Designing a minibinder for a streptococcal acetyltransferase

The target is a GNAT family acetyltransferase from Streptococcus.

Target sequence: MESLANDLVDCPPGKELSDKYFLGFWDKERLVAILDLIDGYPTEDTAYIGLFMVDSRLAGQGLGSKIIAELLSQLATHFKKVRLGYVESNPQASHFWSKVGFCPTGEVKELAGKTIVIAEYALDEY

Starting binder sequence: MSLRERLKRLSVGGLSVYFLSPRDPDGRFRYEADDDDDPVEVTITPADDDDDVLVVTVTTGSTSRRRRLRASRRLQ

Modelled complex:
Amino acid sequence: MESLANDLVDCPPGKELSDKYFLGFWDKERLVAILDLIDGYPTEDTAYIGLFMVDSRLAGQGLGSKIIAELLSQLATHFKKVRLGYVESNPQASHFWSKVGFCPTGEVKELAGKTIVIAEYALDEY
Amino acid sequence: MSLRERLKRLSVGGLSVYFLSPRDPDGRFRYEADDDDDPVEVTITPADDDDDVLVVTVTTGSTSRRRRLRASRRLQ
Repeated sequence: MESLANDLVDCPPGKELSDKYFLGFWDKERLVAILDLIDGYPTEDTAYIGLFMVDSRLAGQGLGSKIIAELLSQLATHFKKVRLGYVESNPQASHFWSKVGFCPTGEVKELAGKTIVIAEYALDEY
Repeated sequence: MSLRERLKRLSVGGLSVYFLSPRDPDGRFRYEADDDDDPVEVTITPADDDDDVLVVTVTTGSTSRRRRLRASRRLQ
């Protein structure tokens, strides 16, 4: 019952909407993915992905992986790492984030009765 | 180059990348583009039947199109 629309306007502690970048990915006039990126959470050297959604008809076609790979490439000059959380009981999310190179940090959070696995990707220019 | 400018340069296989700006708390967003020829409004609402799905309506002029997006994760 928790609203995903509220997630679009919610900010983690210490951040405001001006720190959020909502990206829409368009195939011509079709919005096929959205990504919520937060500048500097929990630290200034970290970008946080708050939400990533892909058109359900396009799931499994590699679009999500291509989007994340390009995003990581563009973020490497601004941040040292990217951080996110995914629902542990969602095997699609676990498989996706692992496949694109995110590694669980060992941290978990409990939220609304679900376990959230925290994962990070190290952005390394060297 | 600023983060905003770098995000505008994302290149993903023929997709265009634009920002969405929240218009109000009930899920309406303005489409932000570098050149604004036509007004575009995006309404994003939760699906009644699935907690992991958002229903997206894109309105350009008088035309509206509906799509369902599936979440890969939640923020908190």

Every structure and binding outcome here is a computed prediction, not a measurement.

1. Problem: Is S16->V, in the binder's first strand, likely to strengthen binding? Solution: No, it is probably neutral, so the parent sequence stays. Although the pose shifts, both residues pair with target W26 through the backbone, a hydrogen bond that needs no serine hydroxyl.

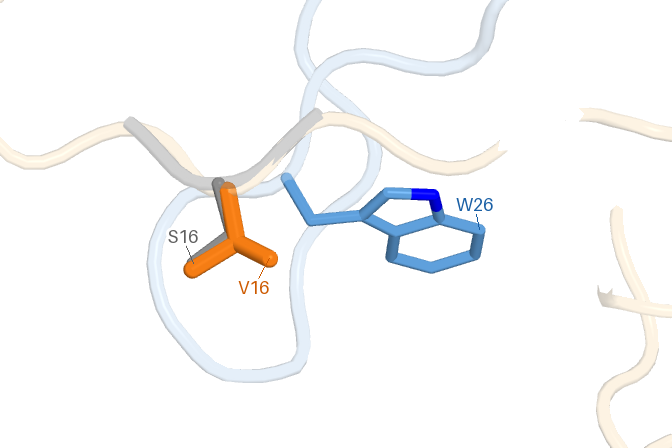
S16->V beside target W26, with the old side chain gray, the new one orange and the target blue. Only one of the repeated predictions is pictured each time, with dashes for its possible hydrogen bonds; the discussion ignores those that don't recur across predictions.

2. Problem: Should the mutant with L20->I in strand 1 and V56->I in strand 4 be considered a downgrade from the parent sequence? Solution: Yes, a predicted downgrade. I20 adds packing against target F22 and G24, and I56 against target L31, but binder R68 loses its backbone bond to target S56. The new packing may disturb strand pairing nearby, though neither edit can be singled out.

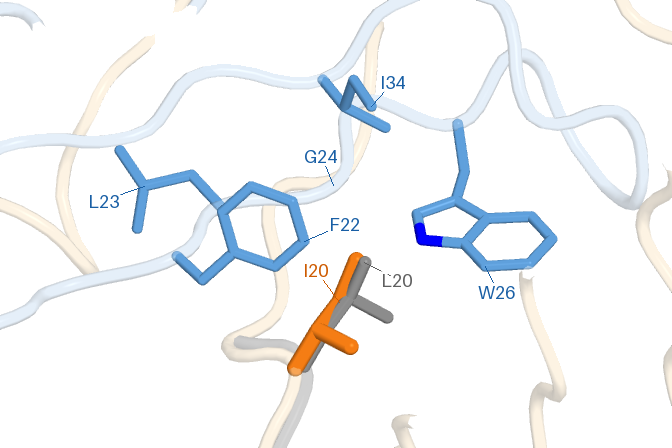
L20->I with target F22, L23, G24, W26 and I34.

3. Problem: In which direction do L10->K, in the loop after the helix, and R73->F, in strand 5, push binding? Solution: Sharply downward, the prediction says. In the parent sequence, L10 nestles among target F25, E70, L71 and Q74, while R73 hydrogen-bonds to the target backbone at G50 and G85. Lysine would bring charge to a partly oily site and phenylalanine cannot make those bonds, but the mutant has no reliable structure to test either idea.

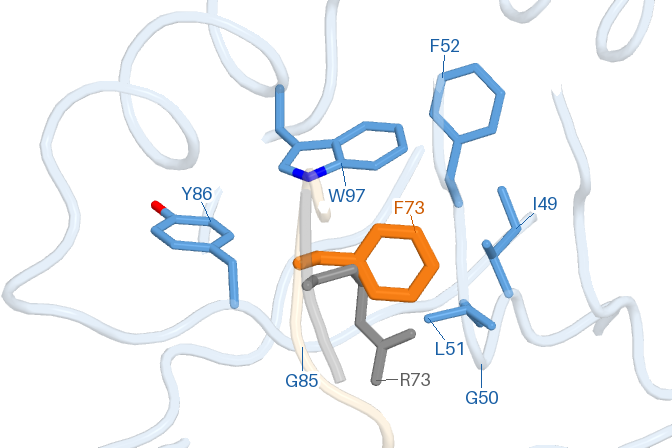
R73->F with target G50, F52, G85, Y86 and W97.

4. Problem: What do L3->Y, in the helix, and P22->L, in strand 1, do to the strength of the complex? Solution: They are predicted to weaken it. Y3 gains a hydrogen bond to target D39 but leaves target Y21, and L22 trades target F22 for V9 and L17. Binder L7 also comes away from target Y21, L23 and L37, suggesting a less well seated helix.

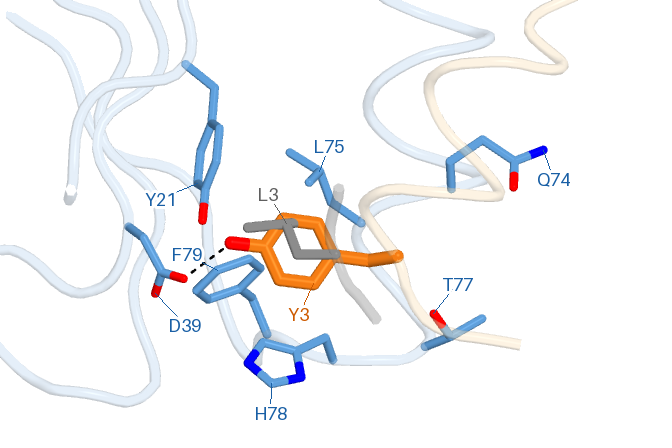
L3->Y with target Y21, D39, H78 and F79.

5. Problem: Are L3->H, in the helix, and S11->P, in the following loop, likely to strengthen binding? Solution: No, they probably weaken it greatly, and the mutant cannot be placed with confidence. Histidine may be too polar to replace leucine against target Y21, H78 and F79, or proline may disrupt the backbone bond from binder S11 to target E70.

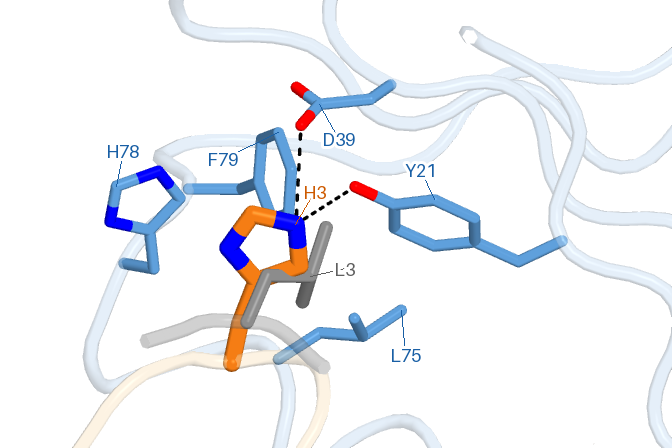
L3->H with target Y21, D39, L75, H78 and F79.

6. Problem: We would like to know whether L20->D, in strand 1, is a downgrade from the parent sequence. Solution: Yes, a downgrade is predicted. The backbone bond to target F22 survives, but binder L10 leaves target F25 and binder R68 unpairs from target S56. A carboxylate is plausibly unwelcome beside the nonpolar ring of target F22.

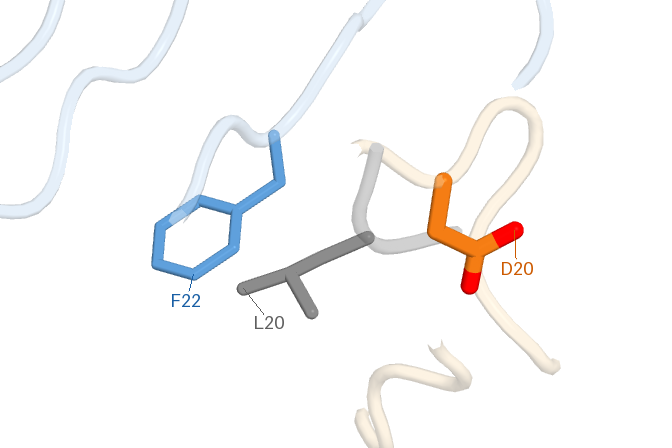
L20->D beside target F22, with the old binder laid onto the new pose.

7. Problem: In which direction do S2->Y, just before the helix, and F29->I, in strand 2, push binding? Solution: Nowhere; predicted binding stays put. Either residue at position 2 only grazes target H78. Isoleucine covers target L8 and F22 as phenylalanine does, so this patch seems not to require a ring.

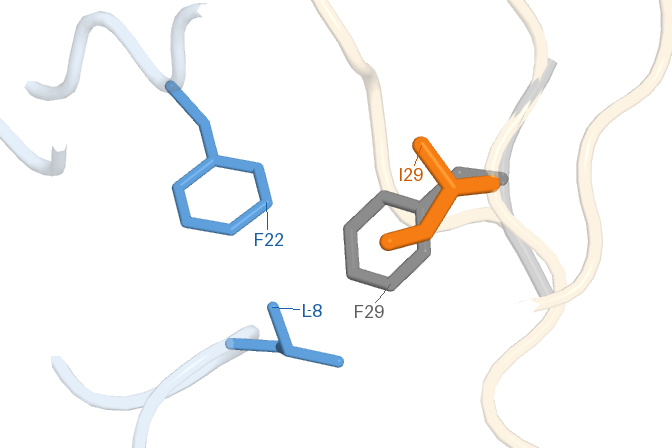
F29->I with target L8 and F22.

8. Problem: What do L7->A, in the helix, and L15->F, just before strand 1, do to the strength of the complex? Solution: They weaken it severely in the prediction, and no trustworthy pose emerges. Alanine may be too short to reach target Y21, L23 and L37 as leucine does, or phenylalanine may crowd leucine's site against target W26, D27 and V32.

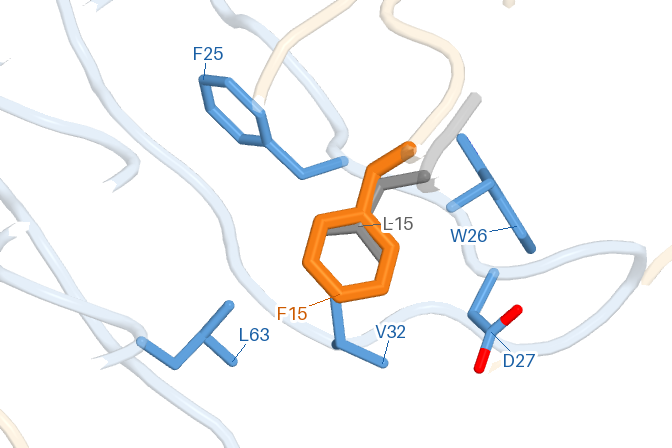
L15->F with target F25, W26, D27, V32 and L63.

9. Problem: Are L69->F, in strand 5, and Q76->R, at the C-terminus, likely to strengthen binding? Solution: Yes, likely, and this mutant becomes the parent sequence. F69 keeps target M53, V54 and D55 and exchanges target I34 for L31, V32 and A33. R76 settles against target L111, which glutamine only skims. Broader nonpolar contact may explain the gain, with either edit possibly contributing.

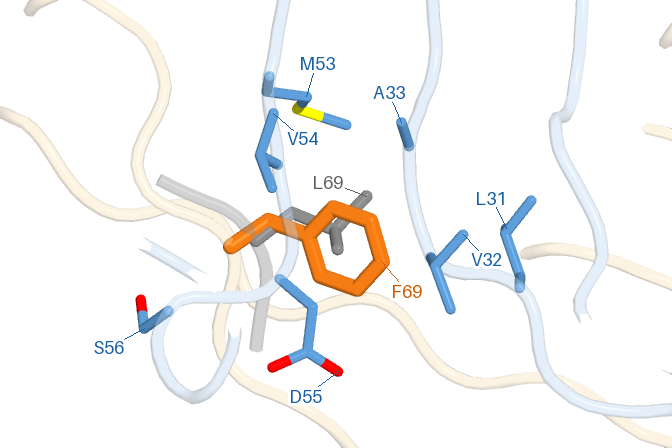
L69->F with target L31, V32, A33, M53, V54 and D55.

10. Problem: Should Y31->R, in strand 2, be considered a downgrade from the parent sequence? Solution: No, it is a predicted upgrade and is carried forward. In the current parent sequence the tyrosine rests on target F22, whereas arginine lies against target W26. A positive charge next to a tryptophan ring is often favorable, which may account for the improvement.

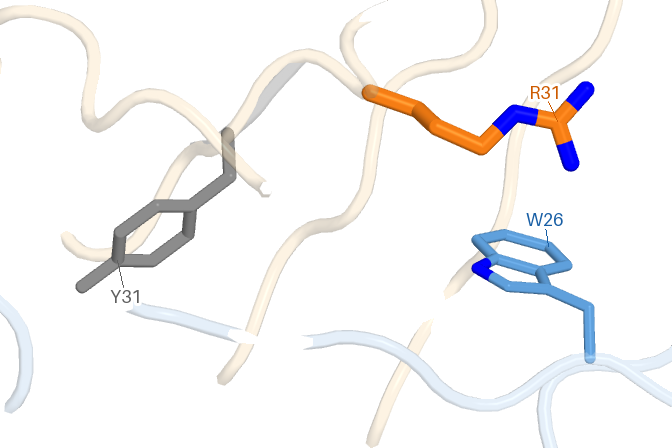
Y31->R beside target W26, with the old binder laid onto the new pose.

11. Problem: In which direction does I44->L, in strand 3, push binding? Solution: Nowhere much in the prediction, so I44 stays. Leucine holds target L8 but lets go of target I34 and M53, apparently at little cost.

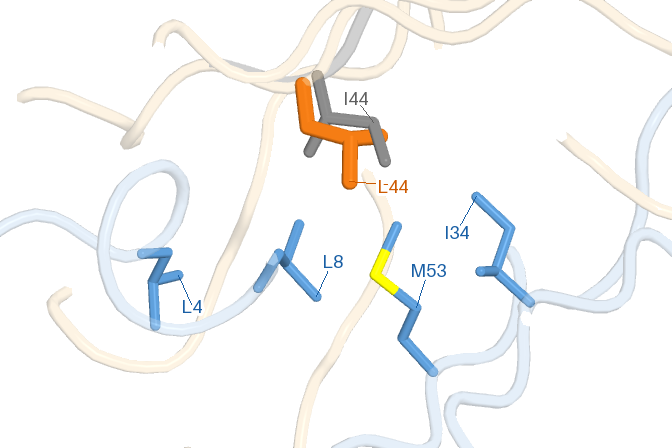
I44->L with target L4, L8, I34 and M53.

12. Problem: What do D51->P, in the loop before strand 4, and R73->A, in strand 5, do to the strength of the complex? Solution: They are predicted to strengthen it greatly, and both enter the parent sequence. R73 by now sits near the like charge of target K114; alanine instead touches target W97 and pairs with the backbone of target F52. Binder R74 gains a backbone bond to target G85. Position 51 goes from brushing target K114 to no lasting contact. Less repulsion and closer strand pairing are plausible causes, although proline could also help by stiffening its loop.

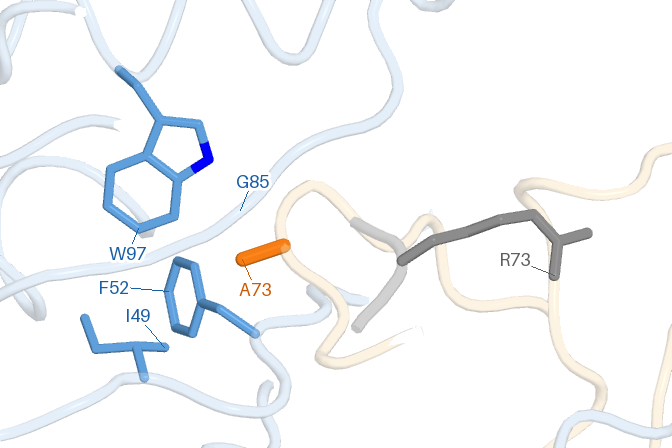
R73->A with target I49, F52, G85 and W97, with the old binder laid onto the new pose.

13. Problem: Are S16->T, in strand 1, and L75->H, in the tail, likely to strengthen binding? Solution: No, they are probably neutral, and neither is kept. Their backbone bonds to target W26 and G50 persist, which may matter more than histidine's move from target Y48 to D10 and P12.

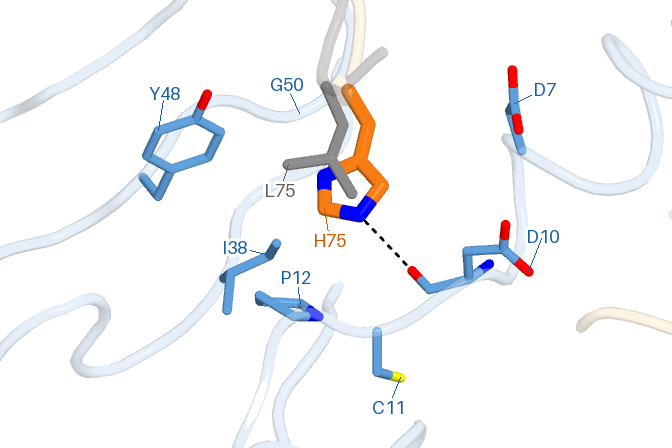
L75->H with target D10, P12, Y48 and G50.

14. Problem: Is S2->Q, near the N-terminus, a downgrade from the parent sequence? Solution: No, it is predicted to be a lateral move, and S2 stays. Glutamine, like serine, hardly reaches target H78, so there seems little to gain or lose.

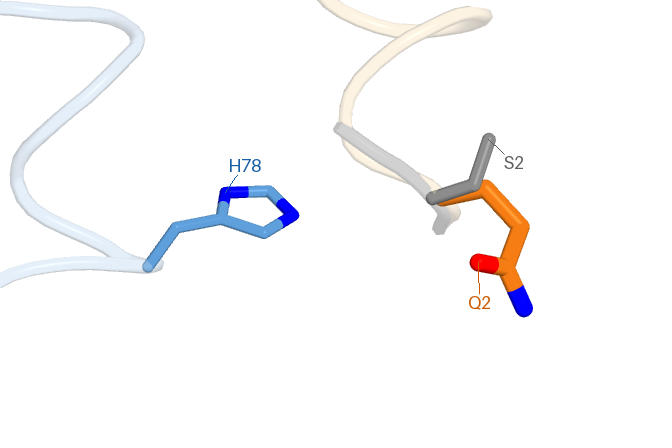
S2->Q beside target H78.

15. Problem: In which direction do S11->L, in the loop after the helix, and R74->Q, in strand 5, push binding? Solution: Downward, by prediction. Their backbone bonds to target E70 and G85 remain. Glutamine removes a like charge near target K114 but gives up arginine's contact with target L4. That loss may matter, but the contacts do not settle which edit is responsible.

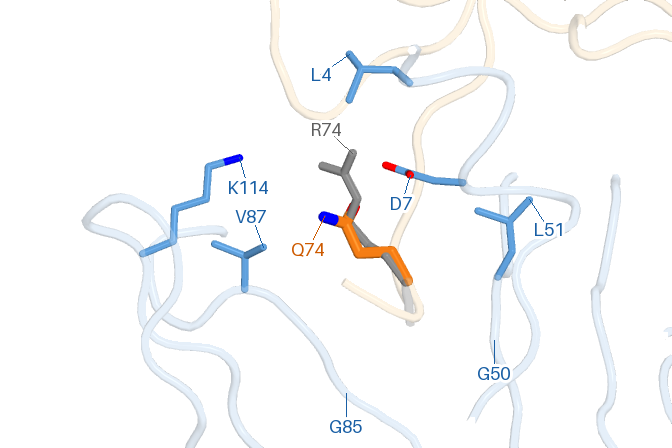
R74->Q with target L4, D7, G85, V87 and K114.

16. Problem: What do L3->M, in the helix, and P22->A, in strand 1, do to the strength of the complex? Solution: Nothing notable is predicted, so the parent sequence stands. Methionine, flexible and nonpolar, retains leucine's contacts with target Y21, D39 and F79, though not H78. Alanine largely sheds proline's contacts with target V9 and F22, which appear dispensable.

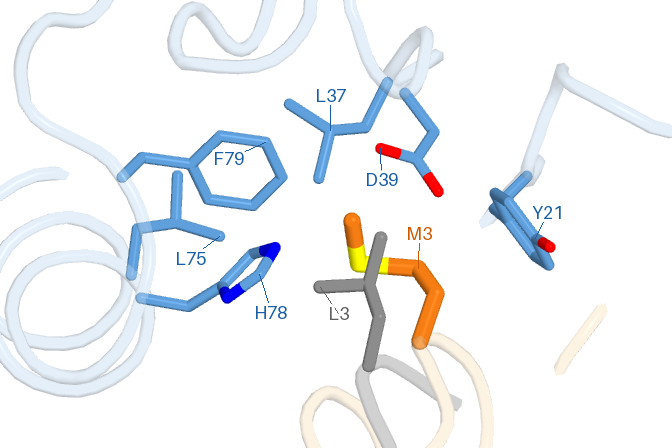
L3->M with target Y21, D39, H78 and F79.

17. Problem: Is V56->Y, in strand 4, likely to strengthen binding? Solution: No, it probably weakens it greatly. Tyrosine presses on target L31, I34 and M53, which valine scarcely reaches, but binder L20, I44 and D52 lose contacts with target L23, M53 and N90, respectively. The ring may wedge the surfaces apart, consistent with the decline of the earlier mutant containing V56->I.

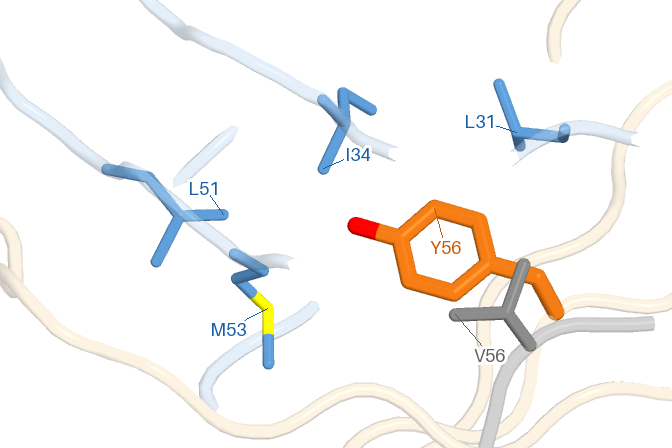
V56->Y with target L31, I34, L51 and M53.

18. Problem: Should the mutant with R31->Q in strand 2 and A71->D in strand 5 be considered a downgrade? Solution: Yes, a large predicted downgrade. Q31 still touches target W26, but without a positive charge. D71 makes a backbone bond to target N90, yet introduces a carboxylate where alanine skirts the nonpolar target L51, F52 and M53. Binder S72 also loses a hydrogen bond to target F52 and contact with target A93. Either edit could be costly.

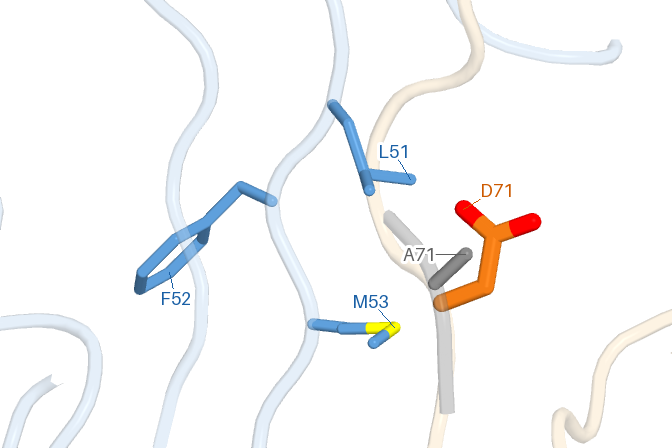
A71->D with target L51, F52 and M53.

The best design is mutant 12, which carries Y31->R, D51->P, L69->F, R73->A and Q76->R. It has a confidently modelled interface and is predicted to bind far better than the start.

Final binder sequence: MSLRERLKRLSVGGLSVYFLSPRDPDGRFRREADDDDDPVEVTITPADDDPDVLVVTVTTGSTSRRRRFRASARLR

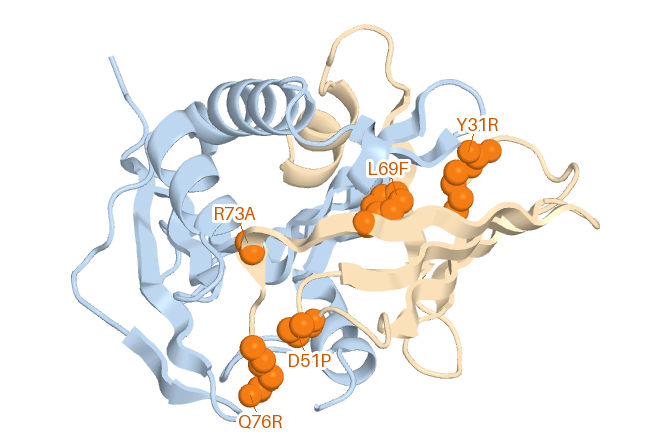
The final complex, with the target pale blue, the binder pale orange and side chains that differ from the start as orange spheres.

The predictions favor a binder that pairs backbones with the target along two stretches: strand 1 with target F22 to W26, and strand 5 and the tail with target G50 to S56. Around the first, they favor nonpolar side chains at binder positions 3, 7, 10, 15 and 20, all leucines in the best design, with methionine tolerated at 3. Along the second, they favor aromatic F69 and small A71 and A73, with arginine at 74 and 76. Most of these preferences come from paired edits and are tentative; arginine at 31, facing target W26, is supported on its own.

The predictions tolerate some variation at binder positions 2, 16, 29, 44 and 75. They argue against bulk at 56, against an acidic side chain at 20 and possibly 71, and against local gains in contact that unseat the helix or the paired strands.